Client: My target is the phosphocarrier protein HPr from Microbacteriaceae. How does a binder cover a site where exposed leucines sit among charged and polar groups?

The target sequence is: MGGGRPMTGVSSRYARVVTLVNADGLHARPAAEFVKLAGSSGGRVTVNGRDARSLLAILSLGLMQGAELEIATDDLDGRGAVDALADLVATGFERTDR

My starting minibinder, of 80 residues, is: SIYLTPAAWIAQFLIEDMIREADEAEPLSPRKMKELLDYFDKTVAGYQKEPDDLSDAQLNRVAADVMRDGLAFVRKVANA

The two are predicted to dock like this:
């Protein structure tokens, strides 16, 4: 006896929540790395509702160590970027060796 | 793409965003746009002379200085 209504018509929103673990939070150098990574995506991505591709918007958030970020997209093309940005934040903006 | 020092990259992207937001709020005349682009070019060129190995604290200062000075200048030109 099936009775549940399917969830058709719901937007394709995809979001990850991560915490800033690096000492300076989302300041100049980490913010620049974040924005560069966001800019490589095909979809629109937001951080706490702000455009993830805008360095001005990201720095204006003023997020410090311990702050939570909601990284989100409504675009299927943006889901890979959400994951990549969340991973970058979760690792504390660790860089690969040269 | 053209290599930019970290300071110049930060200045470029911040000022580009400021000009874009100002133009979206109210389209800038060609004269105002030229003035902002001249400011952009001069500021980025100045930061391009900075070393590649600035500390995080030094880059935070660059970002803060550019945000304060850039927003003030862009608003002044836009409202002139």
């Amino acid at each position: 006896m099936g009775g549940g209504r399917p969830m058709t018509g719901v937007s394709s929103r995809y979001a990850r929540v991560v915490t800033l673990v690096n000492a300076d939070g989302l300041h100049a150098r980490p913010a620049a790395e974040f924005v560069k990574l966001a800019g490589s995506s095909g979809g629109r991505v937001t951080v706490n509702g702000r455009d993830a591709r805008s360095l001005l918007a990201i720095l204006s958030l003023g997020l410090m160590q311990g702050a939570e970020l909601e990284i989100a997209t409504d675009d299927l093309d943006g889901r890979g970027a959400v994951d990549a940005l969340a991973d970058l934040v979760a690792t504390g903006f660790e860089r690969t060796d040269r | 793409s053209i290599y930019l020092t970290p300071a110049a990259w930060i200045a470029q992207f911040l000022i580009e965003d400021m000009i874009r937001e100002a133009d979206e709020a109210e389209p800038l005349s060609p004269r105002k746009m030229k003035e902002l682009l001249d400011y952009f070019d001069k500021t980025v060129a100045g930061y391009q002379k900075e070393p590649d190995d600035l500390s995080d604290a030094q880059l935070n200062r660059v970002a803060a200085d550019v945000m304060r000075d850039g927003l003030a200048f862009v608003r002044k030109v836009a409202n002139a």

Consultant: It has to bury the greasy surface without stranding polar groups away from water. Here the binder's first and third helices face the target's leucines L55, L56 and L59, and its H27, R29 and S54. All the structures and binding changes we discuss are computed, not measured.

Client: How does M67R, in the binder's third helix, alter the interaction?

Consultant: It is predicted to weaken. Methionine lies against target L56 and L59. Arginine keeps L59 and hydrogen bonds to target S60, but gives up L56, apparently a poor trade. The starting design remains the incumbent.

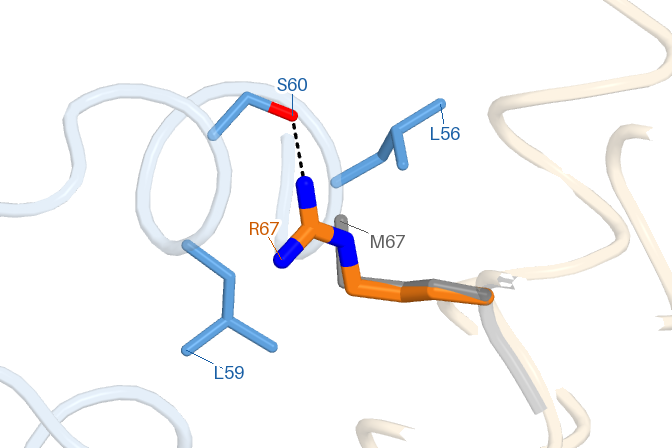
The M67R site with target L56, L59 and S60, with the old side chain gray, the new one orange and target residues blue. Throughout, dashed lines are the polar contacts of just the one model drawn; the description keeps to bonds found in a majority of the models.

Client: Is binding preserved with K42A, in the second helix?

Consultant: Yes, it is predicted to be essentially preserved. Neither lysine nor alanine makes lasting contact with the target, which probably explains it. The incumbent keeps K42.

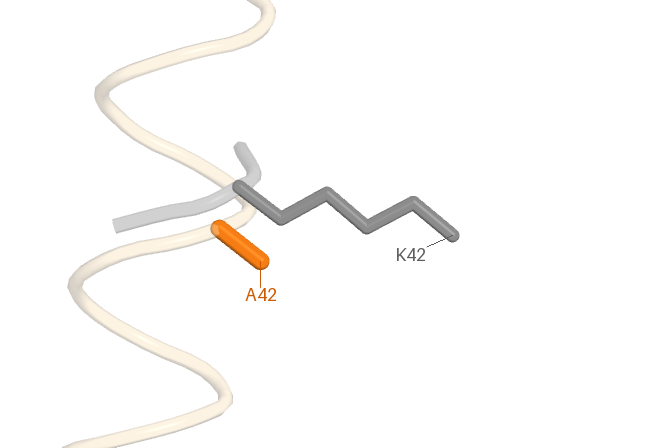
The K42A site, with no target residue close enough to draw.

Client: Does binding go down after D56N, in the third helix?

Consultant: Yes, sharply in the prediction. Aspartate rests against target R29 and forms a salt bridge with it. Asparagine is similar in size but neutral, and the candidate has no reliable placement, suggesting that the charge matters. D56 stays.

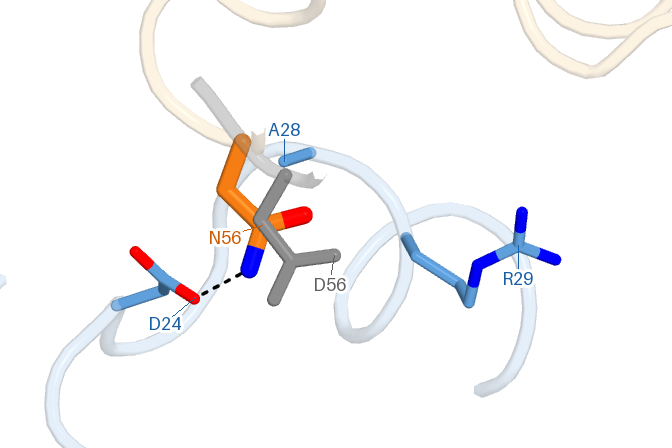
The D56N site with target D24, A28 and R29.

Client: What does P6E, in the first helix, do to the interaction?

Consultant: It is predicted to enhance it. Proline makes no regular contact, whereas glutamate forms a salt bridge with target R29, whose guanidinium group can serve several partners. This candidate becomes the incumbent.

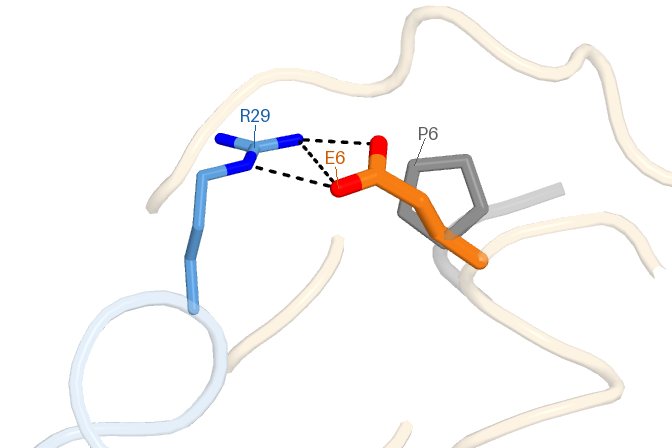
The P6E site with target R29.

Client: Does binding survive N60F, in the third helix?

Consultant: Predicted binding is greatly reduced. Asparagine sits against target H27 and hydrogen bonds to both it and the backbone of target A28. A bulky phenyl ring can make neither bond, and no convincing complex emerges. N60 stays.

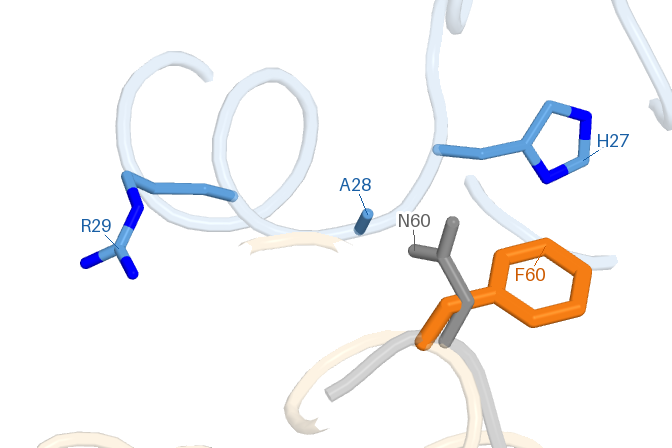
The N60F site with target H27, A28 and R29.

Client: Does binding drop if the new glutamate changes, with E6H?

Consultant: Yes, a large drop is predicted. Histidine, mostly neutral, only grazes target R29. Binder D56 gains packing against that arginine, but this seemingly cannot replace the lost salt bridge. E6 stays.

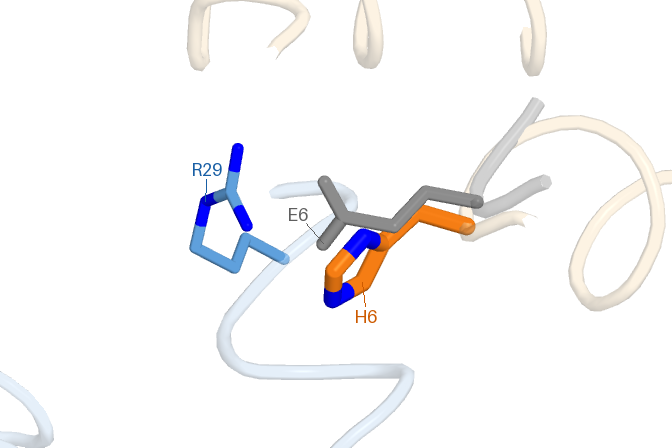
The E6H site with target R29.

Client: How does N60L change the interaction?

Consultant: It is predicted to be much weaker, with no trustworthy binding arrangement. Leucine is closer to asparagine in size, yet cannot hydrogen bond to target H27 or A28. Bulk alone is therefore unlikely to explain the phenylalanine result. The incumbent stands.

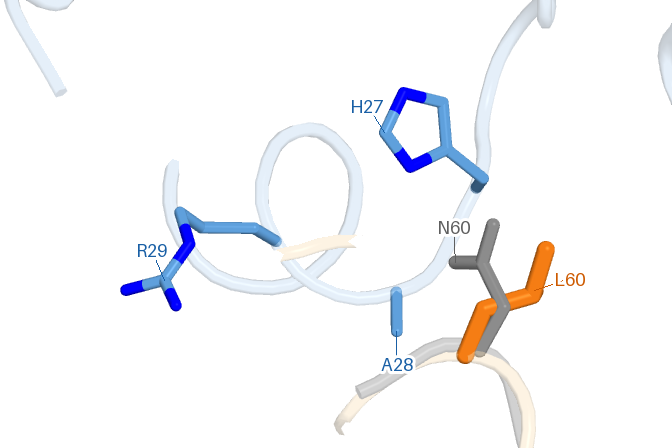
The N60L site with target H27, A28 and R29.

Client: Is binding retained with D56I?

Consultant: No, the computed binding falls far below the incumbent's. Isoleucine offers target R29 a hydrocarbon in place of a salt bridge, and the binder's position becomes uncertain. We keep the aspartate.

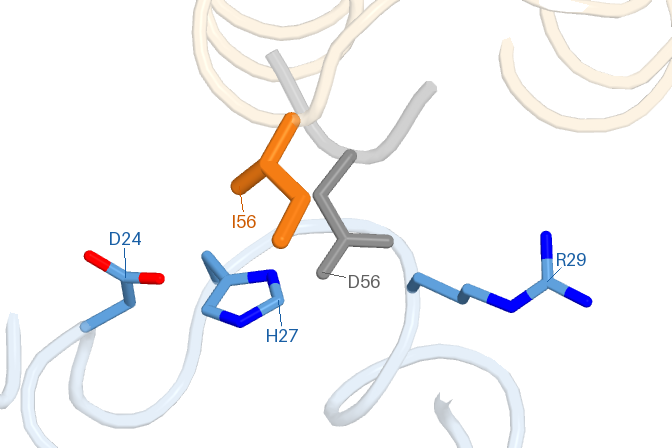
The D56I site with target D24, H27 and R29.

Client: Does L14Y, in the first helix, lower binding?

Consultant: Yes, greatly, as modelled. Binder L14 nestles against target L55, L56 and L59. The tyrosine candidate has no dependable fit, perhaps because its rigid ring and hydroxyl suit that nonpolar cluster poorly. L14 stays.

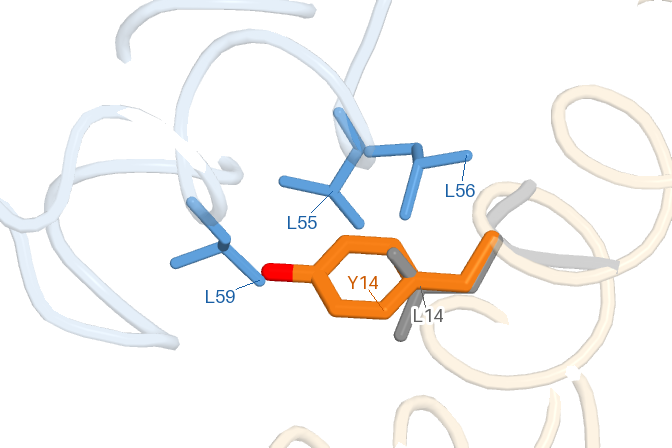
The L14Y variant laid onto the earlier design's pose, with target L55, L56 and L59.

Client: What is the effect of L59H, in the binder's own third helix?

Consultant: The predicted interaction is greatly diminished. Histidine keeps leucine's contacts with target A28 and R29, and adds a hydrogen bond to the R29 backbone. However, binder I10 leaves target L55, and binder N60 loses its bond and packing with target H27. The ring may displace its neighbours, so the leucine stays.

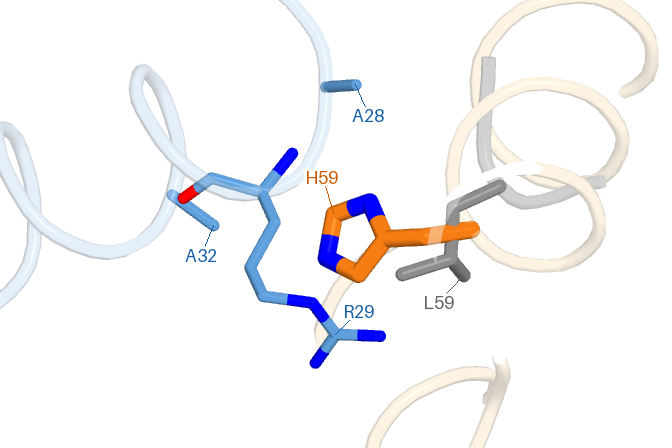
The binder's L59H site with target A28, R29 and A32.

Client: Does binding hold with D56V?

Consultant: No, it is expected to be far weaker. Valine merely brushes target D24, H27 and R29, with no salt bridge. Like asparagine and isoleucine, it lacks the negative charge, the likely common cause. The incumbent is unchanged.

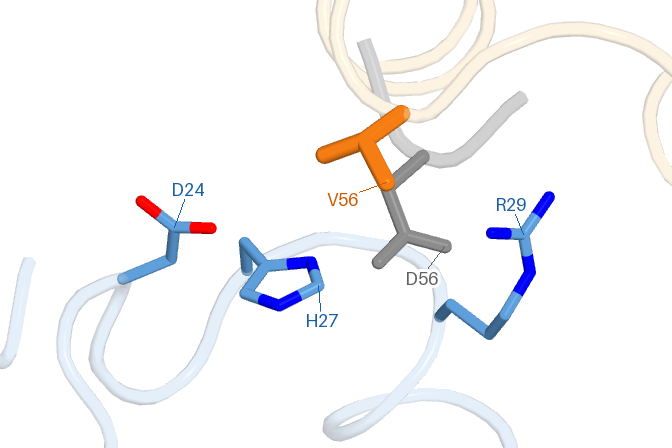
The D56V site with target D24, H27 and R29.

Client: Does binding fall after L14D?

Consultant: Yes, predicted binding falls steeply, and no credible docking results. Aspartate would replace leucine's packing with a charge among the target's leucines, where shedding water is costly. Together with tyrosine, this suggests a need for moderate size and nonpolar character. L14 remains.

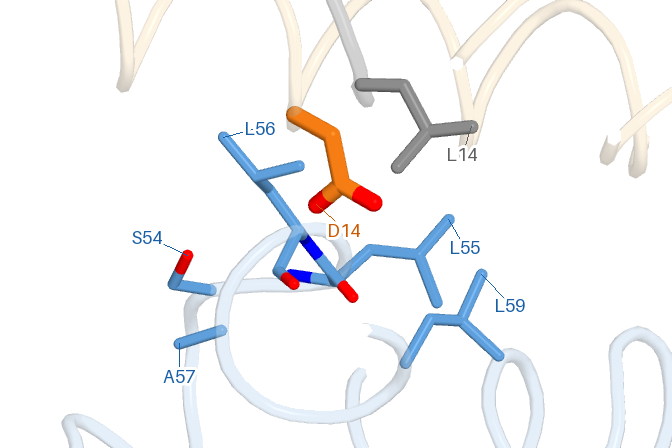
The L14D variant laid onto the earlier design's pose, with target S54, L55, L56, A57 and L59.

Client: How does N60D affect the interaction?

Consultant: The model has it much diminished. Aspartate keeps the hydrogen bond to the target's A28 backbone but loses both the bond and the packing with target H27. A charge may be unwelcome where a neutral amide fits. N60 remains.

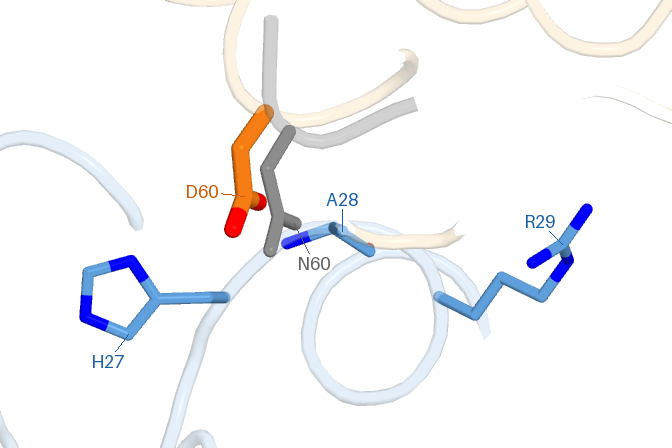
The N60D site with target H27, A28 and R29.

Client: Is binding preserved with the binder substitution L59E?

Consultant: No, a large loss is predicted, with no well-defined complex. Although target R29 is close, the leucine provides nonpolar packing against it and A28, and glutamate probably pays heavily for burial there. The incumbent keeps its leucine.

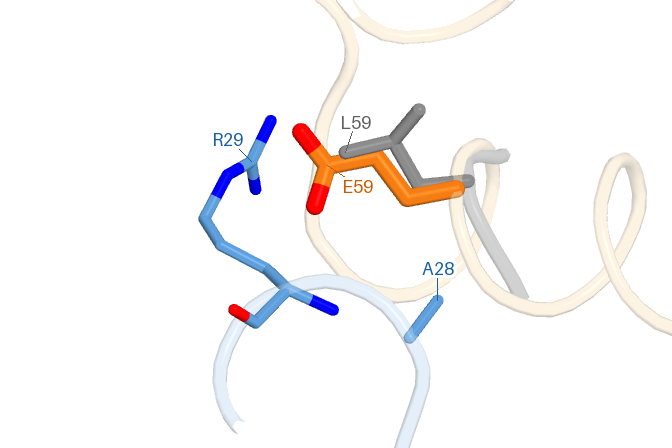
The binder's L59E variant laid onto the earlier design's pose, with target A28 and R29.

Client: Does D17Q, in the first helix, reduce binding?

Consultant: Yes, by a wide margin in the prediction. Aspartate hydrogen bonds to target S54 and the backbone of L55 and L56, as a short carboxylate often does at the start of a helix. Glutamine still touches S54 and L56 but loses those bonds. A new contact between binder F13 and target V35 apparently cannot compensate, so D17 stays.

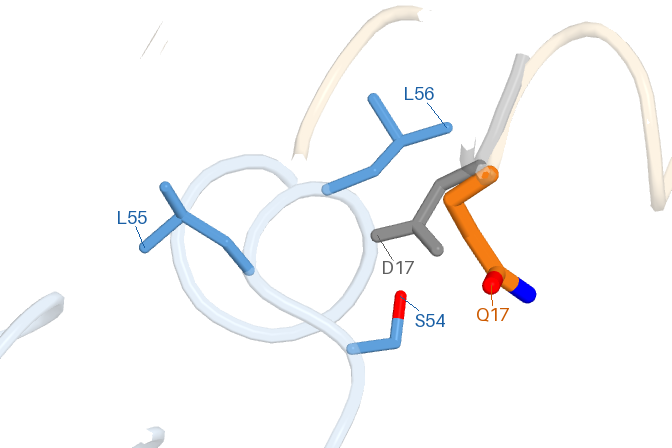
The D17Q site with target S54, L55 and L56.

Client: How does L59F in the binder alter the interaction?

Consultant: It is predicted to weaken greatly. Phenylalanine touches target A28 and A32 instead of A28 and R29. As with histidine, binder I10 loses target L55 and binder N60 loses target H27, which suggests a shape problem with rings. The incumbent stands.

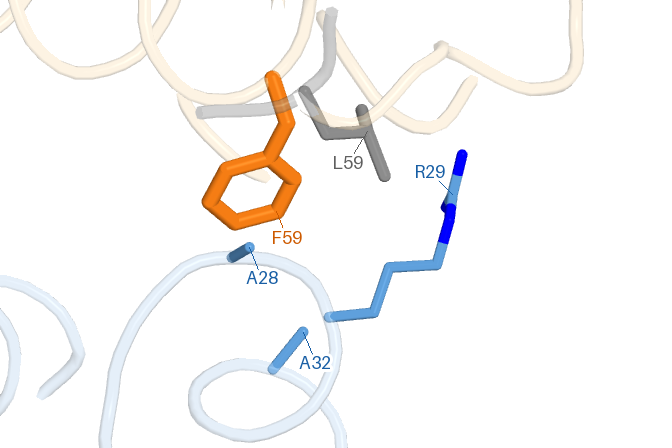
The binder's L59F site with target A28, R29 and A32.

Client: Is binding maintained with N60Q?

Consultant: Yes, the computed binding is about the same. Glutamine keeps the packing on target H27 and the bond to the A28 backbone, though not the bond to H27. That last bond thus seems dispensable, and its loss alone is unlikely to explain N60D or the rings at binder position 59. The incumbent retains N60.

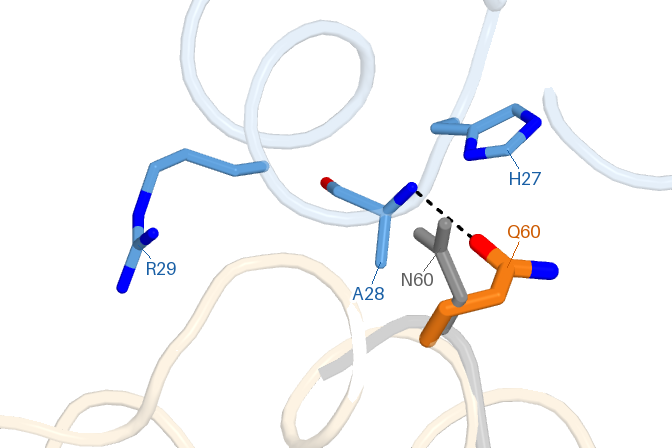
The N60Q site with target H27, A28 and R29.

Client: Does binding go down after F13R, in the first helix?

Consultant: No, it is predicted to rise instead. Arginine preserves phenylalanine's packing on target L55 and adds a hydrogen bond to the backbone of target R53. Binder L71 also gains contact with target L56. A long hydrocarbon stem with a polar tip plausibly suits the rim of the leucine patch. This candidate becomes the incumbent.

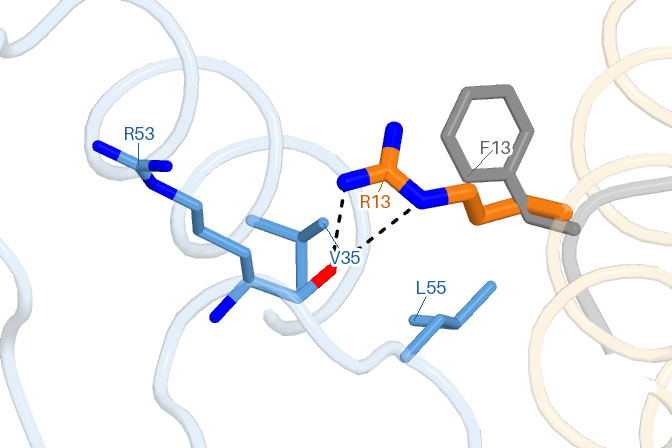
The F13R site with target V35, R53 and L55.

Client: Which design is best overall?

Consultant: The one carrying P6E+F13R, which has a confidently modelled interface and far better predicted binding than the start.

Its sequence is: SIYLTEAAWIAQRLIEDMIREADEAEPLSPRKMKELLDYFDKTVAGYQKEPDDLSDAQLNRVAADVMRDGLAFVRKVANA

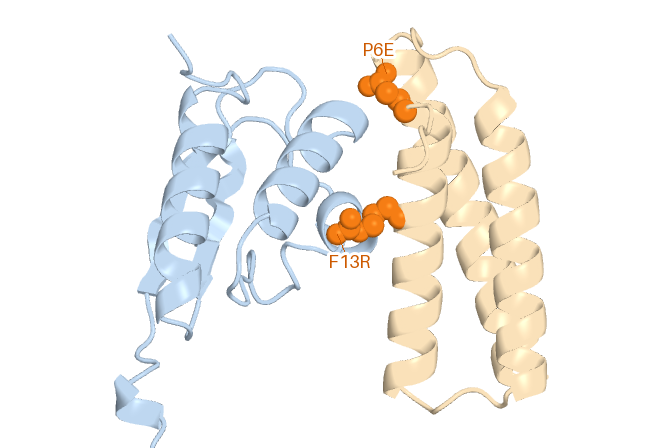
The whole final complex, with the target pale blue, the binder pale orange and the side chains that differ from the start as orange spheres.

Client: So what does this target want from a binder?

Consultant: The predictions favor acids at binder positions 6 and 56 to pair with target R29, and aspartate at 17 to bond with target S54 and the adjoining backbone. Binder position 60 suits a neutral amide facing target H27 and A28.

For the target's leucine patch, they favor binder L14 and M67, with R13 at the rim reaching the target's backbone. Binder I10, M18 and L71 also cover that patch, and W9 rests on target A32 and K36, though none of these is varied here. Binder L59 fits against target A28 and R29.

They disfavor rings or acids at binder positions 14 and 59, hydrophobic or acidic side chains at 60, arginine at 67, and neutral replacements for the binder's interface acids. An added hydrogen bond appears to help when the existing packing survives, as with F13R, and not when packing is sacrificed, as with M67R and L59H.